The binder covers a patch on YhbY, a ribosome assembly RNA-binding protein from Eubacteriales, made up of one face of a helix, a short stretch of strand and a positively charged loop. The helix offers both hydrophobic and polar side chains.

Target sequence: MITTKQRAYLRGLGNALDPVAQIGKEGLTENALTGINLLLEARELVKIKVLKNCDEDTKTLANEIAARLGADIVQVIGYICILYKKSTRKDFKHIQLP

Starting nanobody sequence: QVQLVESGGGSVQAGGSLRLSCAASGNISSDDVMGWFRQAPGKEREGVAALYVRNGLKYYADSVKGRFTVSLDNAKNTVYLQMNSLKPEDTALYYCAAWTIDRVTVRFLKFSPDYWGQGTQVTVSA

The predicted pose of the binder on its target:
Amino acid sequence: MITTKQRAYLRGLGNALDPVAQIGKEGLTENALTGINLLLEARELVKIKVLKNCDEDTKTLANEIAARLGADIVQVIGYICILYKKSTRKDFKHIQLP
Amino acid sequence: QVQLVESGGGSVQAGGSLRLSCAASGNISSDDVMGWFRQAPGKEREGVAALYVRNGLKYYADSVKGRFTVSLDNAKNTVYLQMNSLKPEDTALYYCAAWTIDRVTVRFLKFSPDYWGQGTQVTVSA
């Protein structure tokens, strides 16, 4: 679990990100979860947009994704959530956390 | 450079099983995703199953989930597709594919892989 200082740092990085994933009417399917897992492995920090046609609360979805993937929630604002997970890729240039 | 060679296609009656193999020549990176696509006559090519090499994370199209299993034998550089409870609608040309994880999007089976095999035919008769 990341510290409060680390979360603030990641939030600053995350503000500039474009959403790379969307969750819509079908909610958090296993395919969506797998896709987010691979995005975290590829990038470590991802921004997800929850579409208005999704019936589930954005914070609830963020908590579920984080719990199932072993990721940290960086930010939830409106229909946007930002997640972090350290990549297991060999020779990957990791985000340097304070 | 990676070459992908599929085998194991054939004809089977509904309810039967087939196992497809895809041998990769060259080095598979642990950062690669390998998987299977299929194209039925008159239809668009669709993703079937995929596997992330590093940790074995698997993805399946809804139409095959519970019936198909993707797996990897790292020692042989071979990905498999075990197809059980086959239906006539599974009839298609099946392609092995590979791509780097850097190209992955949330629509995992909706993007173009970097490498393709030549395909192997699967025919399921009623």
């Amino acid at each position: 679990m990341i510290t409060t200082k680390q979360r603030a740092y990641l939030r600053g990085l995350g503000n500039a990100l474009d959403p790379v994933a969307q969750i819509g009417k079908e909610g958090l399917t296993e395919n969506a979860l797998t896709g987010i897992n691979l995005l975290l492995e590829a990038r470590e920090l991802v921004k997800i947009k929850v579409l208005k046609n999704c019936d589930e609360d954005t914070k609830t979805l963020a908590n579920e994704i984080a719990a199932r993937l072993g990721a940290d929630i960086v930010q939830v604002i409106g229909y946007i959530c930002i997640l972090y997970k350290k990549s297991t890729r060999k020779d990957f240039k990791h985000i340097q956390l304070p | 450079q990676v070459q992908l060679v599929e085998s194991g296609g054939g004809s089977v009656q509904a309810g039967g099983s087939l196992r497809l193999s895809c041998a990769a020549s060259g080095n598979i990176s642990s950062d690669d995703v390998m998987g299977w696509f299929r194209q039925a006559p008159g239809k668009e090519r669709e993703g079937v199953a995929a596997l992330y090499v590093r940790n074995g994370l698997k993805y399946y199209a809804d139409s095959v989930k519970g019936r198909f299993t993707v797996s990897l034998d790292n020692a042989k550089n071979t990905v498999y597709l075990q197809m059980n409870s086959l239906k006539p609608e599974d009839t298609a040309l099946y392609y092995c594919a590979a791509w780097t994880i850097d190209r992955v999007t949330v629509r995992f089976l909706k993007f173009s892989p970097d490498y393709w095999g030549q395909g192997t035919q699967v025919t399921v008769s009623a």

Residues are numbered sequentially along each chain, not by an antibody scheme. All structures and outcomes here come from computed predictions of the interface, not from measurements. Each round makes one or two replacements in the template, meaning the best binder so far, which at first is the starting nanobody.

## Round 1: R54W

True or false: compared with the template, R54W changes predicted binding very little.

Result: False; predicted binding deteriorates sharply. In CDR2, R54 lies against the target's T88, R89 and K90 and hydrogen bonds to the T88 backbone. With tryptophan, the binder cannot be placed reliably. A rigid, bulky ring probably cannot reproduce arginine's flexible polar reach. The template stays.

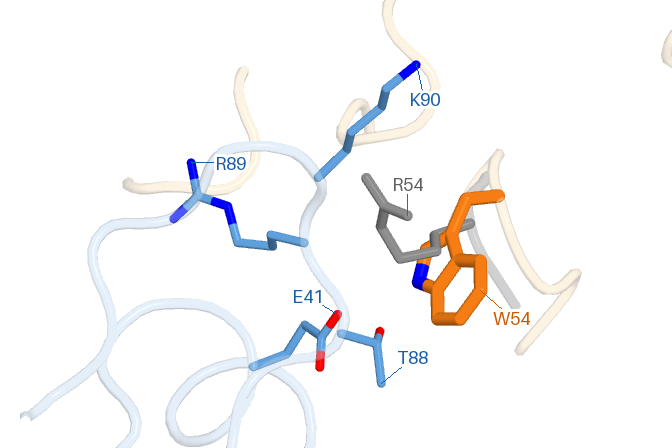
R54W overlaid on the template's pose, with the old side chain gray, the new one orange and target E41, T88, R89 and K90 blue. Only one of the repeated predictions is pictured each time, with dashes for its possible hydrogen bonds; only those that persist from model to model count as bonds in the text.

## Round 2: D102S/V106R

Is the D102S/V106R variant predicted to bind worse than the template?

Result: Yes, far worse, and it is set aside. In CDR3, D102 forms a salt bridge with target R89, while V106 touches target A21. No dependable arrangement emerges for the variant. Losing the charge pair or putting arginine beside a nonpolar patch could each be responsible.

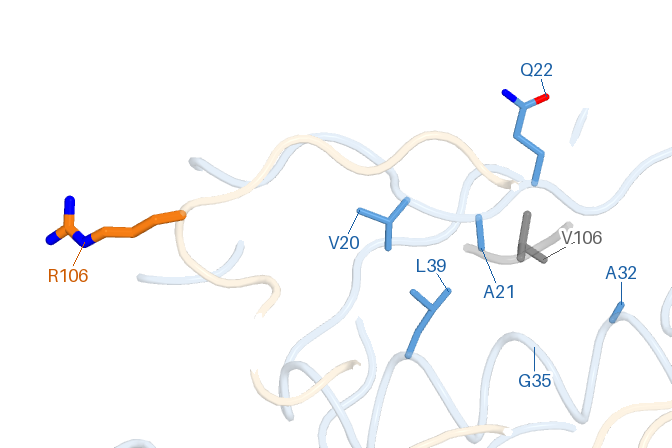
V106R overlaid near target V20, A21, Q22, A32, G35 and L39.

## Round 3: R54E/Y59H

Is the R54E/Y59H variant expected to keep, gain or lose binding?

Result: It is likely to lose much of its binding, so the template stands. These CDR2 positions normally meet the target's loop (binder R54) and its N31 (binder Y59), but the variant's placement is uncertain. Glutamate is shorter than arginine and might repel nearby target E41, though the histidine may also contribute.

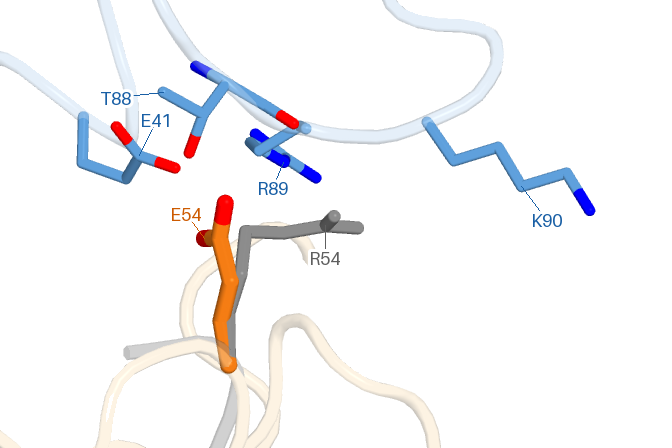
R54E overlaid near target E41, T88, R89 and K90.

## Round 4: D31G/V104S

If D31G/V104S were adopted, would it be worth keeping for predicted binding?

Result: No, predicted binding declines steeply. D31 in CDR1 pairs with target R89, and V104 in CDR3 rests on target L38. The variant finds no convincing fit. It gives up both a charge and a hydrophobic side chain, and their costs cannot be separated here.

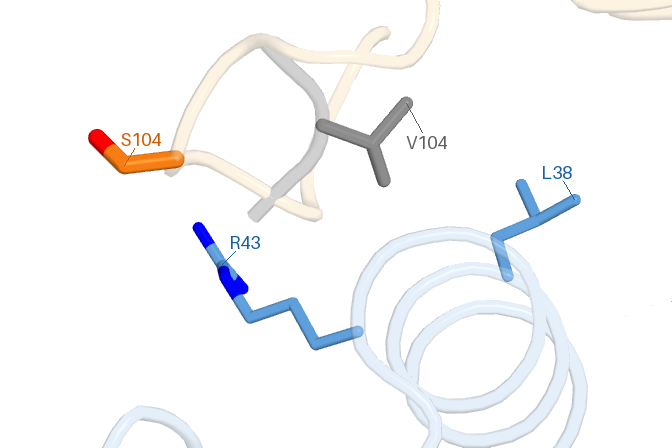
V104S overlaid near target L38 and R43.

## Round 5: D31P/Y52P

Judge the D31P/Y52P variant: does modelled binding drop?

Result: Yes, it drops a long way, and neither proline is kept. Y52 in CDR2 leans on target L38 and E41 and hydrogen bonds to E41. Prolines can supply neither that bond nor binder D31's salt bridge, and they may distort both loops. The variant's contacts remain unresolved.

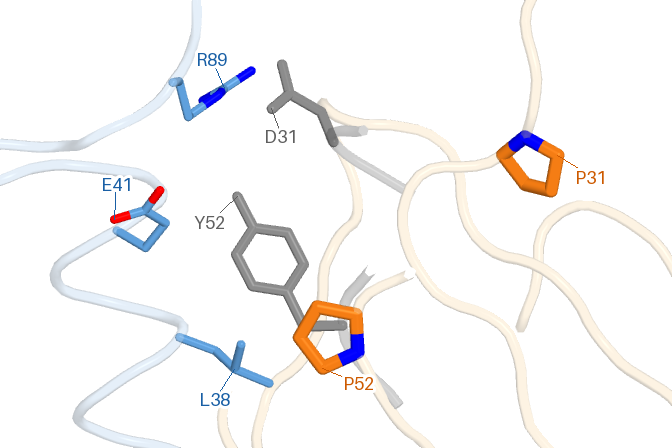
D31P and Y52P overlaid near target L38, E41 and R89.

## Round 6: R54Y/T105S

Would R54Y/T105S strengthen the binder's predicted grip?

Result: No, it greatly weakens the predicted grip and is discarded. T105 in CDR3 only grazes target L39, whereas binder R54 engages the target's loop, and the variant has no trustworthy position. Given round 1, losing arginine is the likelier cause, although serine is not tested alone.

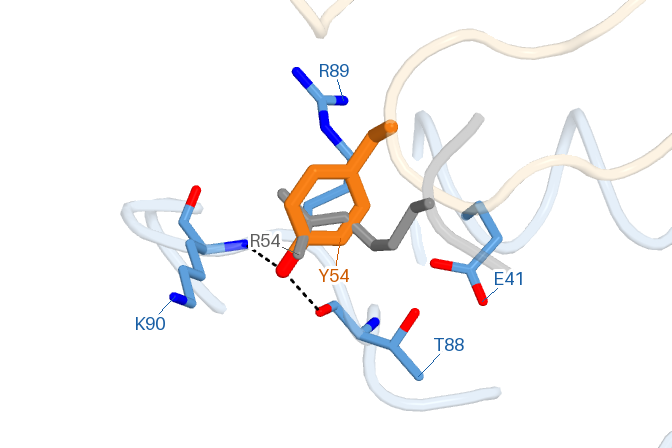
R54Y with target E41, T88, R89 and K90.

## Round 7: Y52I/R54S

True or false: Y52I/R54S makes little difference to computed binding.

Result: False; computed binding deteriorates severely, leaving the template unchanged. Isoleucine lacks the hydroxyl that binder Y52 offers target E41, and serine is probably too short to reach the target's T88 as arginine does. Either loss could explain why the variant does not settle into a clear orientation.

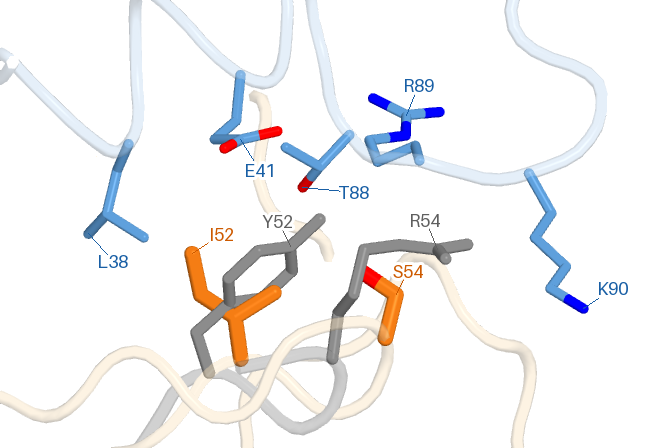
Y52I and R54S with target L38, E41, T88, R89 and K90.

## Round 8: V33I

Is the V33I variant expected to bind worse than the template?

Result: Yes, much worse, so it is not adopted. V33 in CDR1 makes no consistent contact with the target, yet one extra carbon leaves the binder without a reliable placement. The contacts do not explain this.

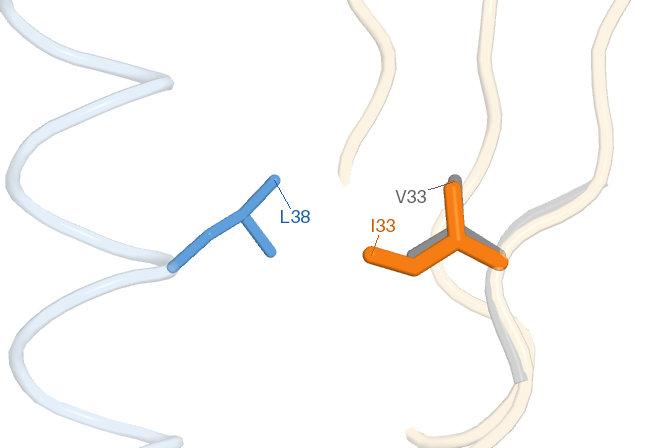
V33I overlaid near target L38.

## Round 9: R54P

Should we expect the R54P variant to keep, gain or lose binding?

Result: It is likely to lose binding heavily, and arginine stays. The binder's contacts with target T88, R89 and K90 give way to an uncertain fit. Proline may strain CDR2, but the shared outcome of very different replacements here suggests that arginine itself matters.

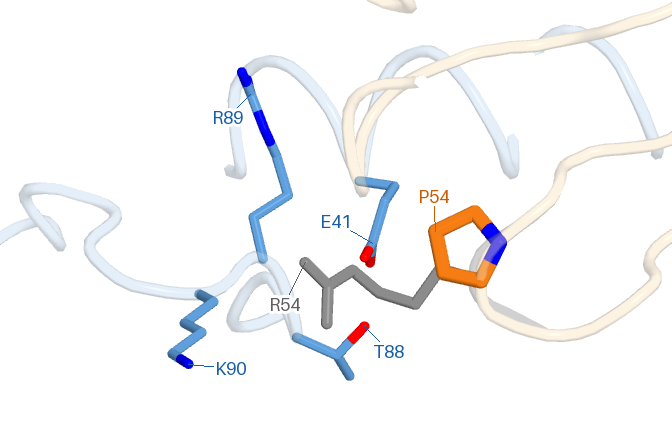
R54P overlaid near target E41, T88, R89 and K90.

## Round 10: D32Y

Would D32Y be worth keeping for the sake of predicted binding?

Result: Yes, predicted binding improves, and this variant becomes the template. Neither aspartate nor tyrosine at this CDR1 position holds a steady contact with the target, and binder V104 even loses its contact with target L38. The contacts leave the gain unexplained; an effect on loop shape is one possibility.

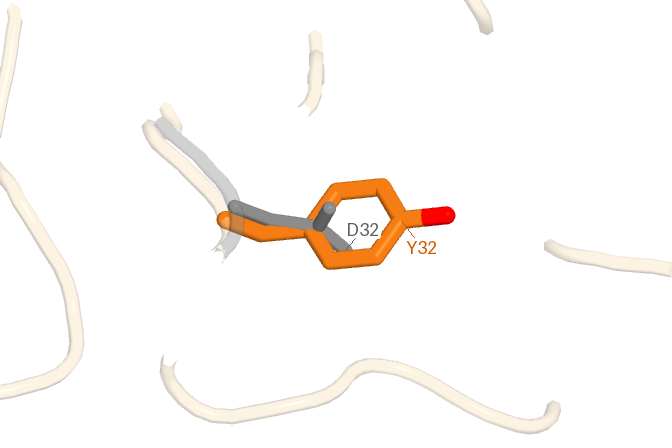
D32Y, with no target residue close enough to draw.

## Round 11: V106F

Judge the V106F variant: does computed binding drop?

Result: No, it climbs, and V106F joins the template. Before the replacement, this CDR3 valine rests only on target V20. Phenylalanine reaches A21 and Q22 on the target's strand and A32, G35, I36 and L39 on its helix. The large ring appears to fill a mostly nonpolar hollow that valine cannot span. Binder V104 also shifts from target L39 back to L38.

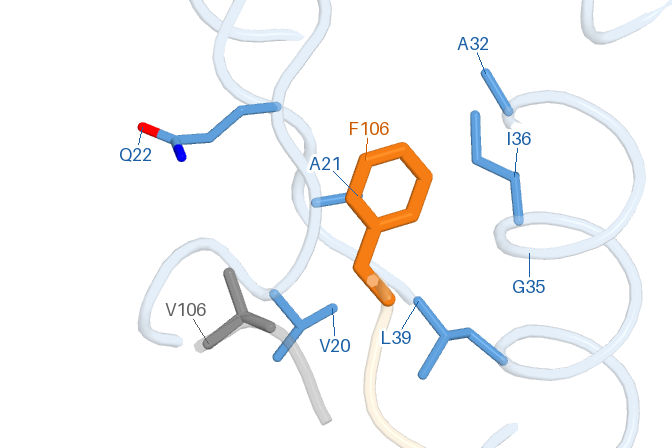
V106F, with the old binder laid onto the new pose, among target V20, A21, Q22, A32, G35, I36 and L39.

## Round 12: Y59N

Would Y59N strengthen the binder's modelled hold on the target?

Result: No, it weakens the modelled hold considerably, so tyrosine remains. Y59 in CDR2 lies across target N31 and T34. Asparagine still touches N31 and adds hydrogen bonds to it, including to its backbone, but loses T34. The ring's broader coverage seems worth more than these bonds, which must compete with water.

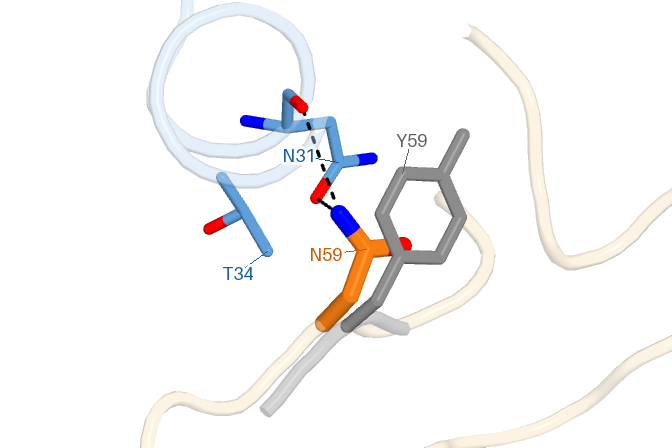
Y59N with target N31 and T34.

## Round 13: V33I/F108I

True or false: V33I/F108I leaves predicted binding nearly unchanged.

Result: False; predicted binding improves, and both replacements are carried forward. Binder I33 now brushes target L38, where valine has no steady contact. In CDR3, I108 keeps phenylalanine's contact with target L38, and V104 adds target L39. Since V33I alone fares badly in round 8, its effect seems to depend on its surroundings. The smaller residue at 108 might make room for it, but the template has also changed, and neither replacement can take sole credit.

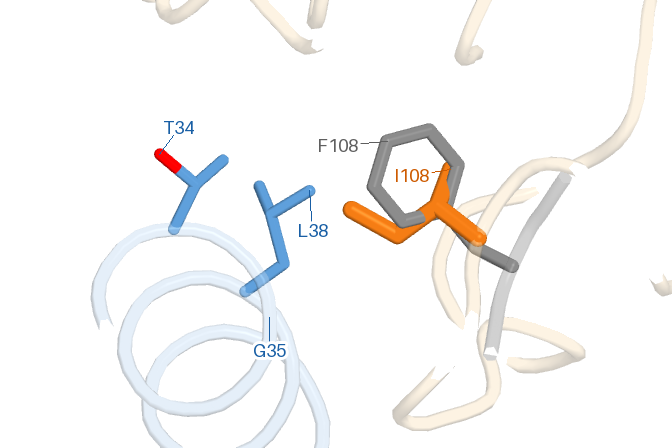
F108I with target T34, G35 and L38.

## Round 14: K58E/F106E

Is the K58E/F106E variant predicted to be a worse binder than the template?

Result: Yes, far worse, and it is dropped. K58 in CDR2 only skims target T34, while binder F106 fills the hollow between the target's strand and helix. The variant cannot be positioned with confidence. Burying a charge in that hollow would be costly, making F106E the stronger suspect, though the charge reversal at 58 may contribute.

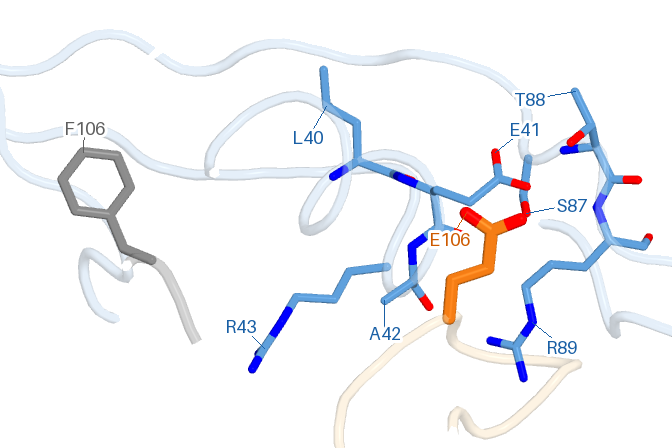
F106E overlaid on the template's pose, with target L40, E41, A42, R43, S87, T88 and R89 drawn.

## Round 15: R107N/F111V

Is the R107N/F111V variant expected to keep, gain or lose binding?

Result: It is likely to gain binding, and it becomes the template. Neither CDR3 position touches the target consistently, before or after, and binder L57 loses its contact with target T34. The contacts offer no explanation. The pair may alter how CDR3 sits, but their individual effects are unknown.

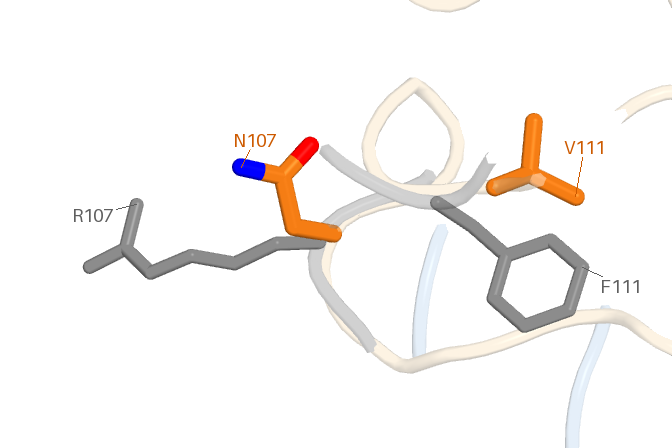
R107N and F111V, with no target residue near enough to show.

## Round 16: D31L

If D31L were adopted, would predicted binding justify keeping it?

Result: No, predicted binding declines sharply. Binder D31 sits against target R89 and forms a salt bridge with it; with leucine, no reliable complex emerges. Leucine is roughly similar in shape but uncharged, which points to the negative charge as the important feature and agrees with rounds 4 and 5.

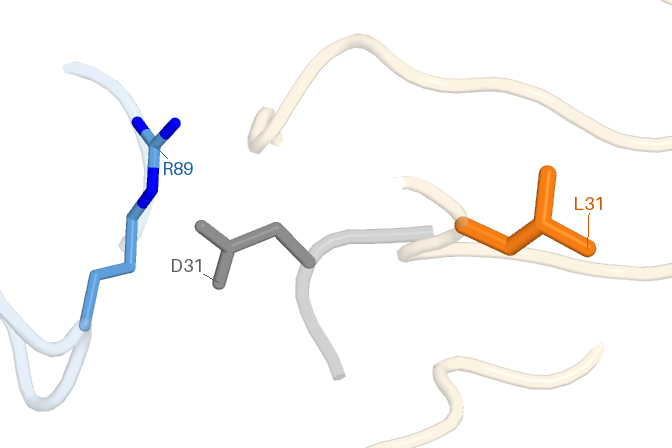
D31L overlaid near target R89.

## Round 17: F106V/I108F

Judge the F106V/I108F variant: does modelled binding fall?

Result: Yes, it falls steeply, and the template is retained. Both positions return to their starting residues. Binder V106 touches only target A21, giving up Q22, A32, G35, I36 and L39. Binder F108 keeps target G35 and L38 and adds L39, and binder L57 regains target T34, but these gains do not compensate. Together with round 11, this suggests that emptying the hollow is costly, although I108F may share the blame.

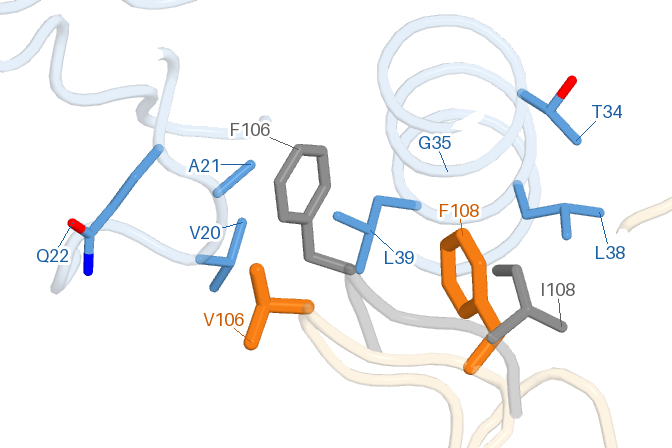
F106V and I108F with target V20, A21, Q22, T34, G35, L38 and L39.

## Round 18: D31E

Would D31E strengthen the binder's predicted grip?

Result: No, predicted binding stays roughly where it is, and the template keeps D31. Like aspartate, glutamate lies against target R89 and forms a salt bridge with it. Set beside D31L, this suggests that charge matters more here than exact length.

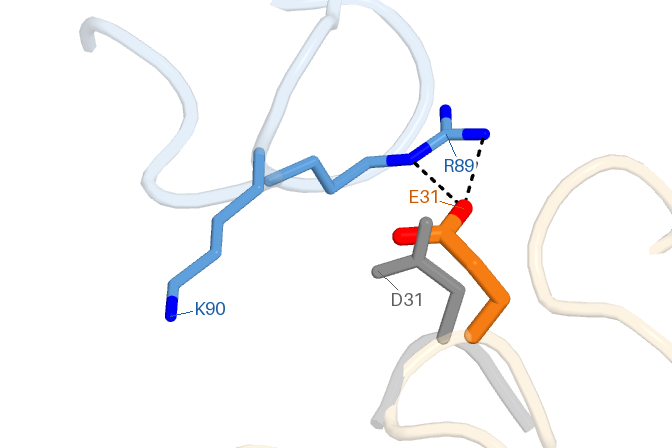
D31E with target R89 and K90.

## What the target wants

The best design overall is the template from round 15, carrying D32Y/V33I/V106F/R107N/F108I/F111V. It is predicted to bind far better than the starting nanobody, and its interface is modelled with confidence.

Final sequence: QVQLVESGGGSVQAGGSLRLSCAASGNISSDYIMGWFRQAPGKEREGVAALYVRNGLKYYADSVKGRFTVSLDNAKNTVYLQMNSLKPEDTALYYCAAWTIDRVTFNILKVSPDYWGQGTQVTVSA

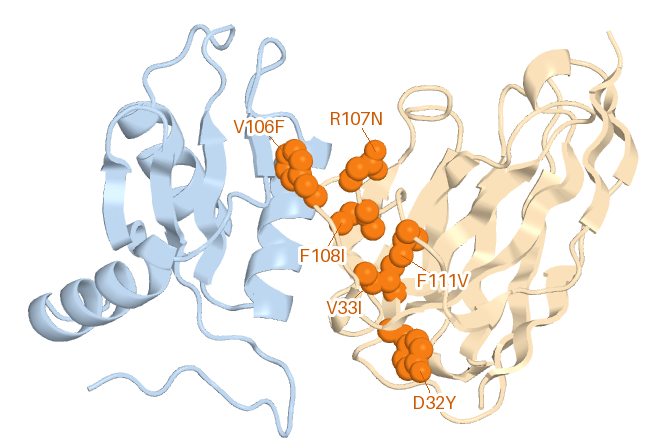
The final complex, with the target pale blue, the binder pale orange and side chains that differ from the start as orange spheres.

At the target's basic loop, the predictions favor acidic partners for R89: aspartate or glutamate at binder position 31, alongside D102. They also favor arginine at binder position 54, which in the final model lies against target T88 and R89 and forms a salt bridge with target E41.

Along the helix, they favor keeping the binder's tyrosines, Y52 against target L38 and E41, and Y59 across target N31 and T34. The binder's hydrophobic L57, V104 and I108 surround target L38. Between helix and strand, the predictions favor a large nonpolar side chain at binder position 106, with phenylalanine the best of those tried.

The predictions argue against replacing binder R54, removing the charge at 31, trading the ring at 59 for a small polar group, or making 106 small or charged. Binder positions with little direct contact, such as 32, 33, 107 and 111, are worth varying, but a replacement there needs to be judged in the template that will carry it.